# Reshaping a nanobody against an aryl carrier-like protein

The target was an aryl carrier-like protein from Actinomycetes, possibly a single domain of it: MALTMQQIREDVADVLGEDPADIPDDENLADYGLDSVRLMSLVERWRREHGADITFVALAERPAIEAWSPLLGAEA

The starting binder was a 126-residue nanobody: QVQLVESGGGLVQAGDSLRLSCAASGRTDSILAVAWFRQAPGKEREFVAAILWRRGKTYYADSVRGRFTISKDNAKNTVNLRMNSLKSEDTAIYYCAAIPDGGIFNYTEAENYDYWGQGTQVTVSS

Structure prediction before any mutation:
């Protein structure tokens, strides 16, 4: 049920059309093409498939994988 | 602050090509994306194409996909729009616009763009 760091990287890369290896954890995903449509798609996917307790606003505040991992419970 | 200046507009015939340029100056290190919008008489401003400043990923409106190409010349801080196979419905004032760093935006929505050029007229006669 809980997302792993690798799953987060893969889902982000999927919605961006990028290779997961090309997306650093610490960089602003807006520079990699993350927009409001793609971010909502991730929010909906993570809520549906993993029961994540997240909002669009929370993820948009700092759109980087490293900022998202504690919100998604992956930092354990 | 960012200043944007468009150039390259003009009168051409249907089927012709034209190249627009948008020169960016000022705090260009704080730009997230640059886009072209256009506005025909009596119509709302519409999205044409966008390019991400740092990585160069591009986006196009369906009406121009395959005919227009957006690119960035990093040495000159200039964004270009190469317009091929021009049609009379491409007639409009073309505006260059920029979104600053610091958010998640819908790149097709003009209200998200903080910086705008003065516009350059493109007229395509049939």
């Amino acid at each position: 049920m809980a997302l792993t760091m690798q799953q987060i990287r893969e889902d982000v890369a999927d919605v961006l059309g990028e290779d997961p290896a090309d997306i650093p954890d610490d960089e602003n995903l807006a520079d990699y093409g993350l927009d409001s449509v793609r971010l909502m798609s991730l929010v909906e996917r993570w809520r549906r498939e993993h029961g994540a307790d997240i909002t669009f606003v929370a993820l948009a505040e700092r759109p980087a994988i490293e900022a998202w991992s504690p919100l998604l419970g992956a930092e354990a | 602050q960012v200043q944007l200046v468009e150039s390259g507009g003009g009168l051409v015939q249907a089927g012709d090509s034209l190249r627009l340029s948008c020169a960016a100056s000022g705090r260009t290190d704080s730009i997230l994306a640059v886009a072209w919008f256009r506005q025909a008489p009596g119509k709302e401003r519409e999205f044409v194409a966008a390019i991400l400043w740092r990585r160069g990923k591009t986006y196009y409106a369906d009406s121009v996909r395959g005919r227009f190409t957006i690119s960035k010349d990093n040495a000159k801080n200039t964004v270009n729009l190469r317009m091929n196979s021009l049609k009379s419905e491409d007639t409009a004032i073309y505006y260059c616009a920029a979104i600053p760093d610091g958010g998640i935006f819908n790149y097709t929505e003009a209200e998200n763009y903080d910086y705008w050029g003065q516009g350059t007229q493109v007229t395509v006669s049939s």

The site spanned the target's stretch from E27 to L39, including the acidic D31 and D35, along with L16 to E18, F56, A60 and P63. The nanobody met it mainly through its CDR2 and CDR3 loops. Numbering runs sequentially along each chain, without an antibody scheme.

All structures and binding effects here were computed, not observed. Each variant was made from, and compared with, the best design so far, called the incumbent.

## 1. Positions 55, 59 and 105

Swapping R to D at position 55, Y to Q at 59 and F to Y at 105 was a probable impairment. The variant could not be placed reliably on the target. Binder R55 had rested against target D31 and Y32, so aspartate there may have set acid against acid.

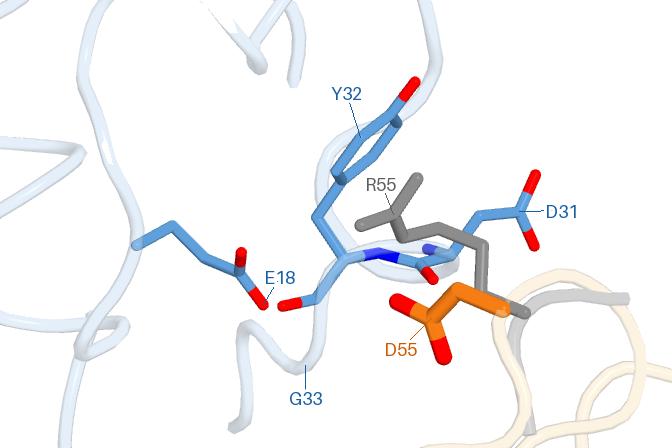
R to D at position 55, overlaid on the incumbent's pose near target D31 and Y32, with the old side chain gray, the new one orange and target residues blue. Each close-up shows one of several predicted models, with close polar atoms joined by dashes; the text counts only contacts that most of the models share.

## 2. Positions 55 and 105

For R to N at position 55 and F to L at 105, the model expected binding to fall. No dependable pose emerged. Asparagine removed a positive charge beside target D31. Binder F105 had bonded to target S36 backbone to backbone, which leucine could also do in principle.

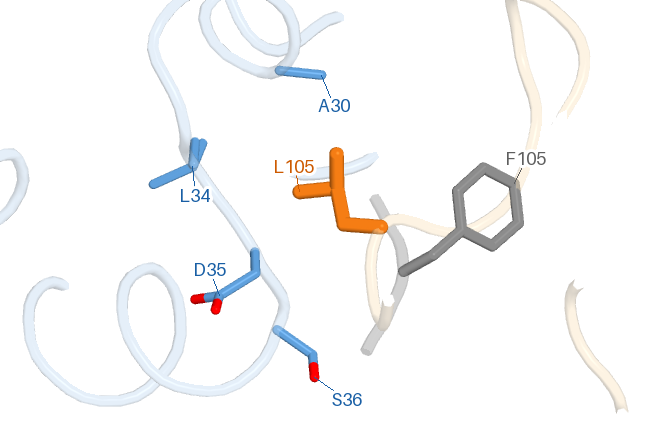
F to L at position 105, overlaid on the incumbent's pose near target D35 and S36.

## 3. Positions 59 and 104

Judged against the incumbent, Y to T at position 59 with I to Y at 104 diminished predicted binding. The new contacts were uncertain. Binder I104 had nestled among target A30, L34, L39, A60 and P63, a largely nonpolar hollow that tyrosine may have overfilled. Threonine was probably too short to keep binder Y59's hydrogen bond to the target G33 backbone.

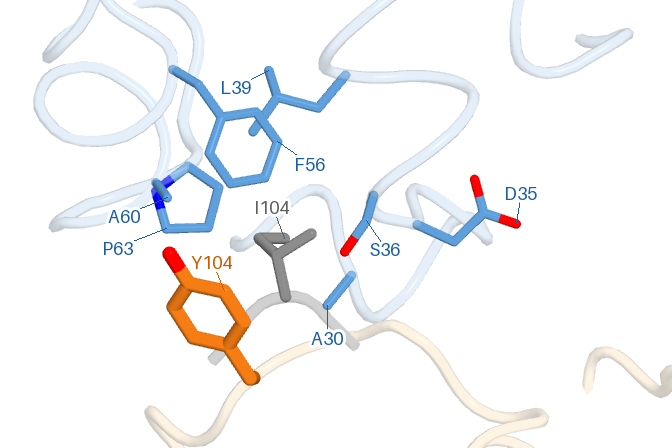
I to Y at position 104, with target L39, F56, A60 and P63.

## 4. Positions 54, 106 and 107

Swapping R to F at position 54, N to I at 106 and Y to L at 107 likely made a looser binder. Its pose was unresolved, but these nonpolar side chains could reproduce neither binder R54's salt bridge with target D31 nor binder Y107's hydrogen bond to the target A30 backbone.

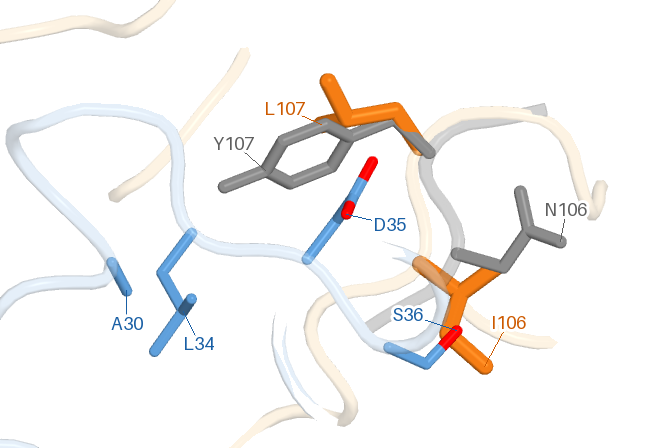
Y to L at position 107 and N to I at 106, overlaid on the incumbent's pose near target A30, D35 and S36.

## 5. Positions 59 and 107

Y to K at position 59 with Y to S at 107 was a probable setback. Both binder tyrosines had hydrogen-bonded to the target backbone, at G33 and A30 respectively. With no trustworthy pose, whether either replacement found a partner remained unknown.

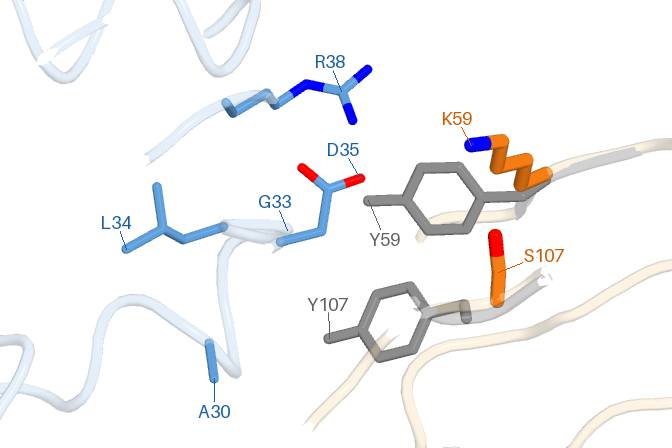
Y to S at position 107 and Y to K at 59, overlaid on the incumbent's pose near target A30, G33 and D35.

## 6. Positions 52, 55 and 105

For L to F at position 52, R to D at 55 and F to I at 105, binding was expected to fall. Binder L52 had only grazed target A30 to G33. The uncertain pose revealed nothing about phenylalanine there, and aspartate beside target D31 was again a suspect.

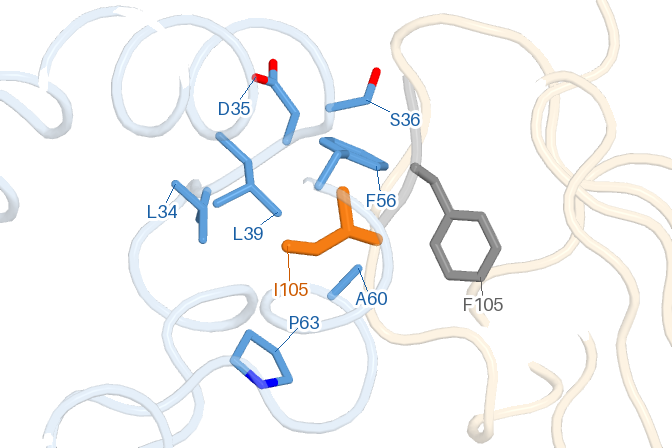
F to I at position 105, with target D35, S36, L39 and F56.

## 7. Positions 104 and 107

Against the incumbent, I to Y at position 104 with Y to L at 107 reduced predicted binding. No clear pose formed. The pair plausibly crowded the target's hollow while removing the hydroxyl that had bonded to target A30.

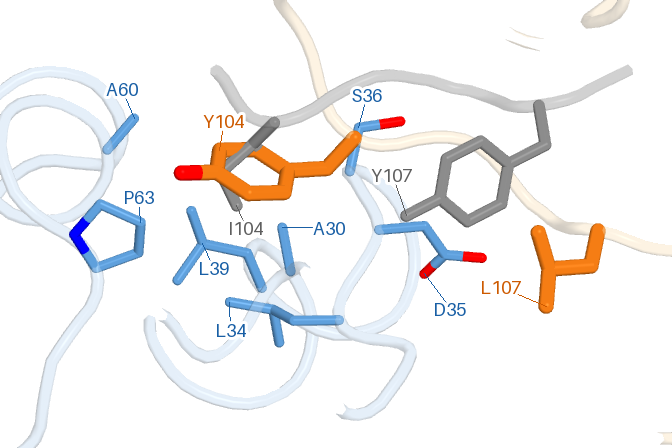
I to Y at position 104 and Y to L at 107, with target A30, D35, L39 and P63.

## 8. Positions 59 and 106

Y to D at position 59 with N to T at 106 likely loosened binding. The binding mode was unsettled. Binder N106 had merely brushed target S36, so suspicion fell more on the short aspartate, unlikely to reach the target G33 backbone as tyrosine had.

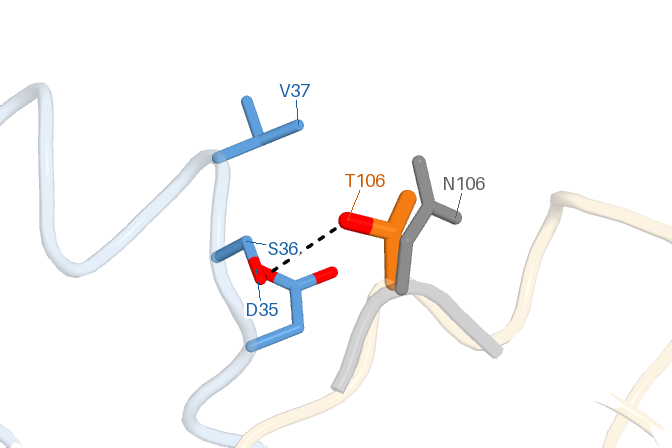
N to T at position 106, with target D35, S36 and V37.

## 9. Positions 54 and 105

R to S at position 54 with F to R at 105 was a probable impairment. The model offered no firm placement. Serine could not form the salt bridge to target D31, and adding arginine elsewhere evidently did not compensate.

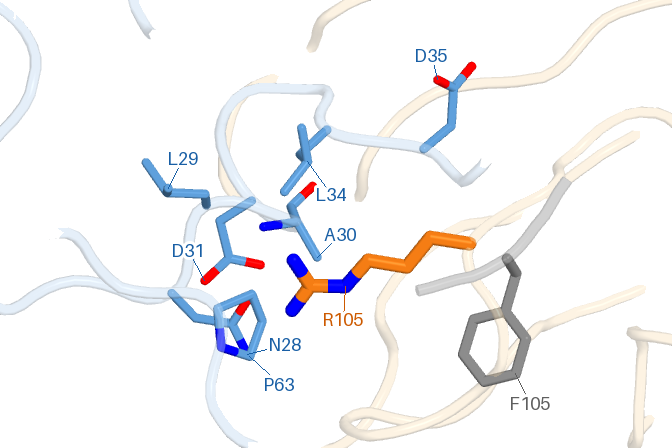
F to R at position 105, overlaid on the incumbent's pose near target D31, D35 and P63.

## 10. Positions 55 and 57

For R to W at position 55 and K to M at 57, the model expected weaker binding. Binder K57 had paired with target E18 and hydrogen-bonded to the target L16 backbone. The new pose was doubtful, but removing positive charges from this acidic patch was a plausible cause.

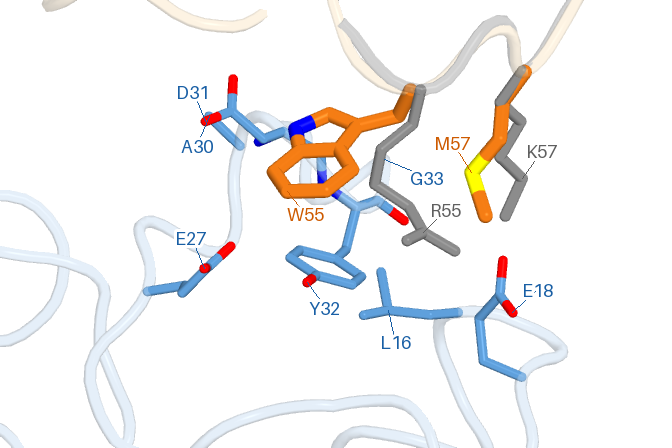
K to M at position 57 and R to W at 55, overlaid on the incumbent's pose near target L16, E18 and D31.

## 11. Positions 55 and 101

Judged against the incumbent, R to N at position 55 with D to N at 101 diminished predicted binding. No reliable complex emerged. Neutralizing binder D101 should have eased repulsion from nearby target D31, but any benefit may have been outweighed by losing binder R55.

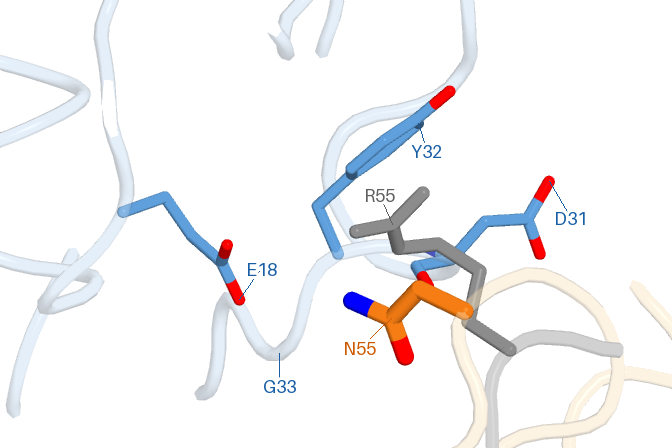
R to N at position 55, with target E18, D31 and Y32.

## 12. Positions 52 and 103

L to W at position 52 with G to I at 103 likely made a tighter binder, and this variant became the incumbent. Where leucine had made glancing contact, binder W52 lay against target D31 and G33 and hydrogen-bonded to the target A30 backbone. Tryptophan offers a broad ring and an NH donor, which leucine and phenylalanine lack.

Binder Y59 also gained packing against target G33 and R38. Binder I103, like the glycine before it, scarcely reached target A30. The contacts thus pointed toward tryptophan, although neither swap was tested alone.

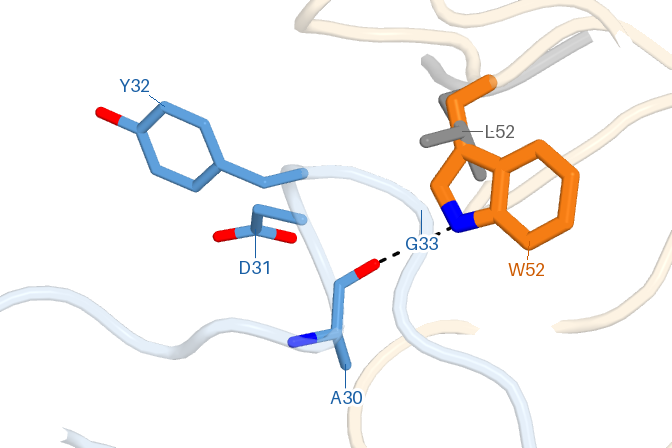
L to W at position 52, with target A30, D31, Y32 and G33.

## 13. Positions 52 and 57

W to R at position 52 with K to R at 57 was a probable impairment, and a large one. The variant had no convincing pose despite its added positive charge. Binder W52's ring was gone, and arginine may have fitted poorly where binder K57 had linked target L16 and E18.

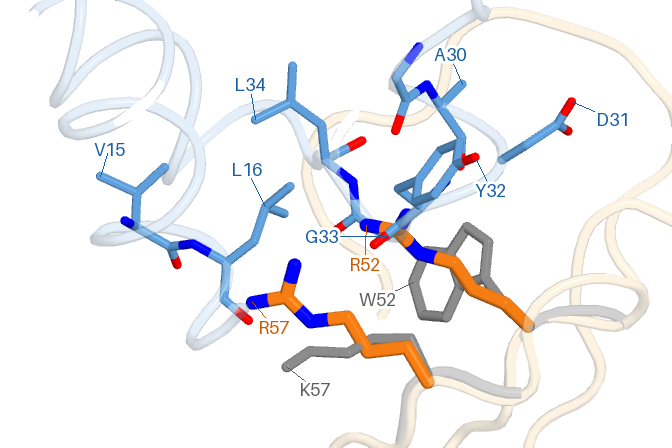
W to R at position 52 and K to R at 57, overlaid on the incumbent's pose near target L16, A30 and G33.

## 14. Positions 55 and 104

For R to M at position 55 and I to M at 104, binding was expected to fall. The pose was indeterminate. In the incumbent, binder R55 formed a salt bridge with target E27 and a hydrogen bond to target Y32, neither of which methionine could replace. At 104, methionine stayed nonpolar but lacked isoleucine's branched shape.

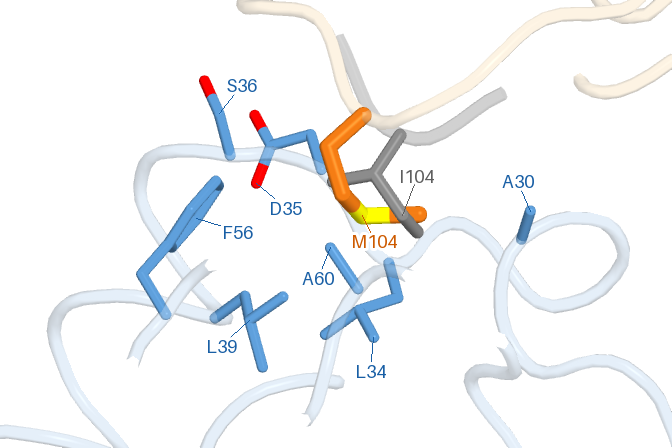
I to M at position 104, with target A30, L34, L39 and A60.

## 15. Positions 55 and 107

Against the incumbent, R to K at position 55 with Y to T at 107 improved predicted binding, and both swaps were carried forward. Binder K55 preserved arginine's contacts with target E27, D31 and Y32, suggesting that a long, positive side chain was what this spot needed.

Binder T107 gave up tyrosine's hydrogen bond to target R38 for one to target D35, while still packing against that aspartate. Binder K57 also settled against target Y32.

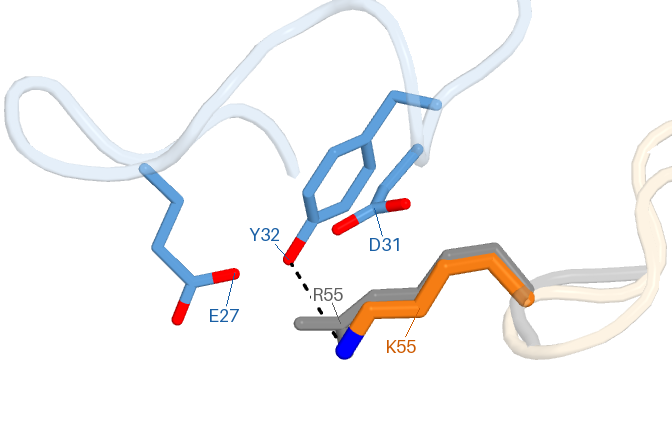
R to K at position 55, with target E27, D31 and Y32.

## 16. Positions 59, 105 and 112

Y to R at position 59, F to P at 105 and N to D at 112 likely tightened binding, giving a new incumbent. Binder R59 kept the hydrogen bond to the target G33 backbone and added a salt bridge with target D35, though it sat near the like-charged target R38. Arginine can donate hydrogen bonds in several directions, perhaps an advantage over the lysine in variant 5.

Binder P105 retained the backbone bonds to target S36 and may have stiffened the loop. Position 112 made no lasting target contact before or after. The predicted gain came despite binder I104 losing its packing on target A30 and L34, and binder K57 on target G33.

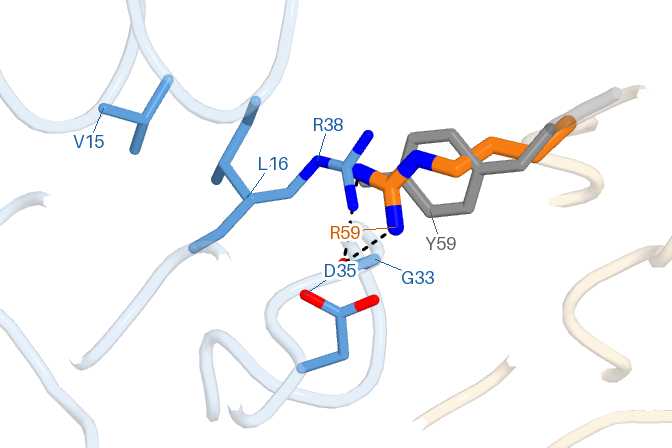
Y to R at position 59, with target G33, D35 and R38.

## 17. Positions 57 and 103

K to F at position 57 with I to L at 103 was a probable impairment, and a severe one. Binder F57 lay against target E18, D31 and Y32 but lost the salt bridge to E18 and the hydrogen bond to the target L16 backbone. Binder L103 lost an already faint contact with target A30. Binder I104 packed more extensively, yet this apparently could not replace the polar bonds.

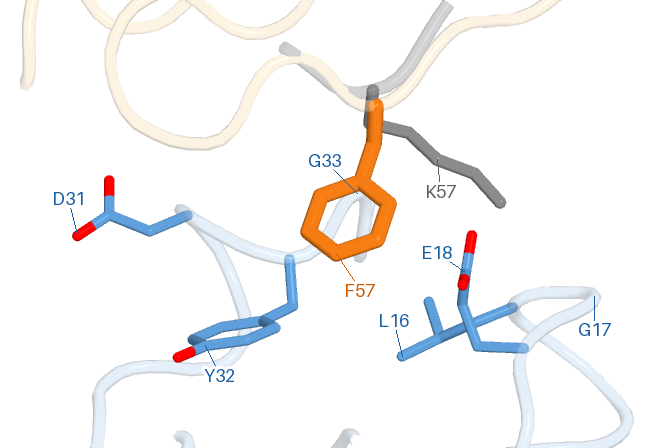
K to F at position 57, with target L16, E18, D31 and Y32.

## 18. Positions 54, 106 and 107

For R to V at position 54, N to S at 106 and T to I at 107, the model expected binding to fall sharply. Binder V54 lost the salt bridge to target D31, and binder I107 lost the hydrogen bond to target D35. Binder S106 gained a hydrogen bond to target S36, while binder P105 lost one. Stripping polar partners from both target aspartates plausibly dominated.

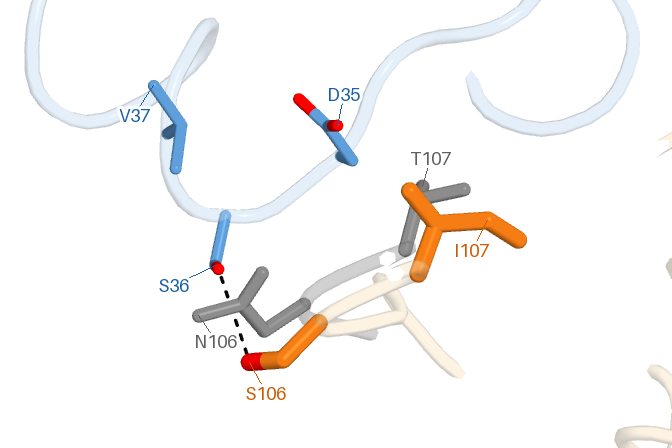
N to S at position 106 and T to I at 107, with target D35, S36 and V37.

## The final design

Variant 16 was the best overall, with a confidently modelled interface and far better predicted binding than the start: QVQLVESGGGLVQAGDSLRLSCAASGRTDSILAVAWFRQAPGKEREFVAAIWWRKGKTRYADSVRGRFTISKDNAKNTVNLRMNSLKSEDTAIYYCAAIPDGIIPNTTEAEDYDYWGQGTQVTVSS

It carried the swaps to W52, K55, R59, I103, P105, T107 and D112.

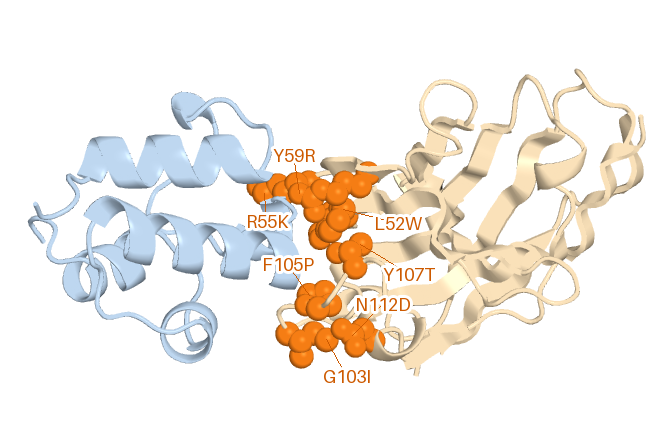
The final complex, with the target pale blue, the binder pale orange and the changed side chains as orange spheres.

## What this target wants

The predictions favored positive side chains facing the target's acids: binder R54 at D31, K55 at E27, K57 at E18 and R59 at D35. They also favored hydrogen bonds to the target backbone, from binder W52 to A30, K57 to L16 and R59 to G33.

In CDR3, they favored a branched, nonpolar isoleucine at 104 against target A60 and P63, proline at 105 with its backbone bonded to target S36, and threonine's hydroxyl at 107 beside target D35.

Because swaps always came in groups, these preferences remain inferences. The predictions argued against uncharged or acidic residues at binder positions 54, 55 and 57, a bulky ring at 104, and purely nonpolar side chains at 107. Charge alone was no guarantee, since variants with arginine at 52 and 57, or lysine at 59, were also predicted to bind less well.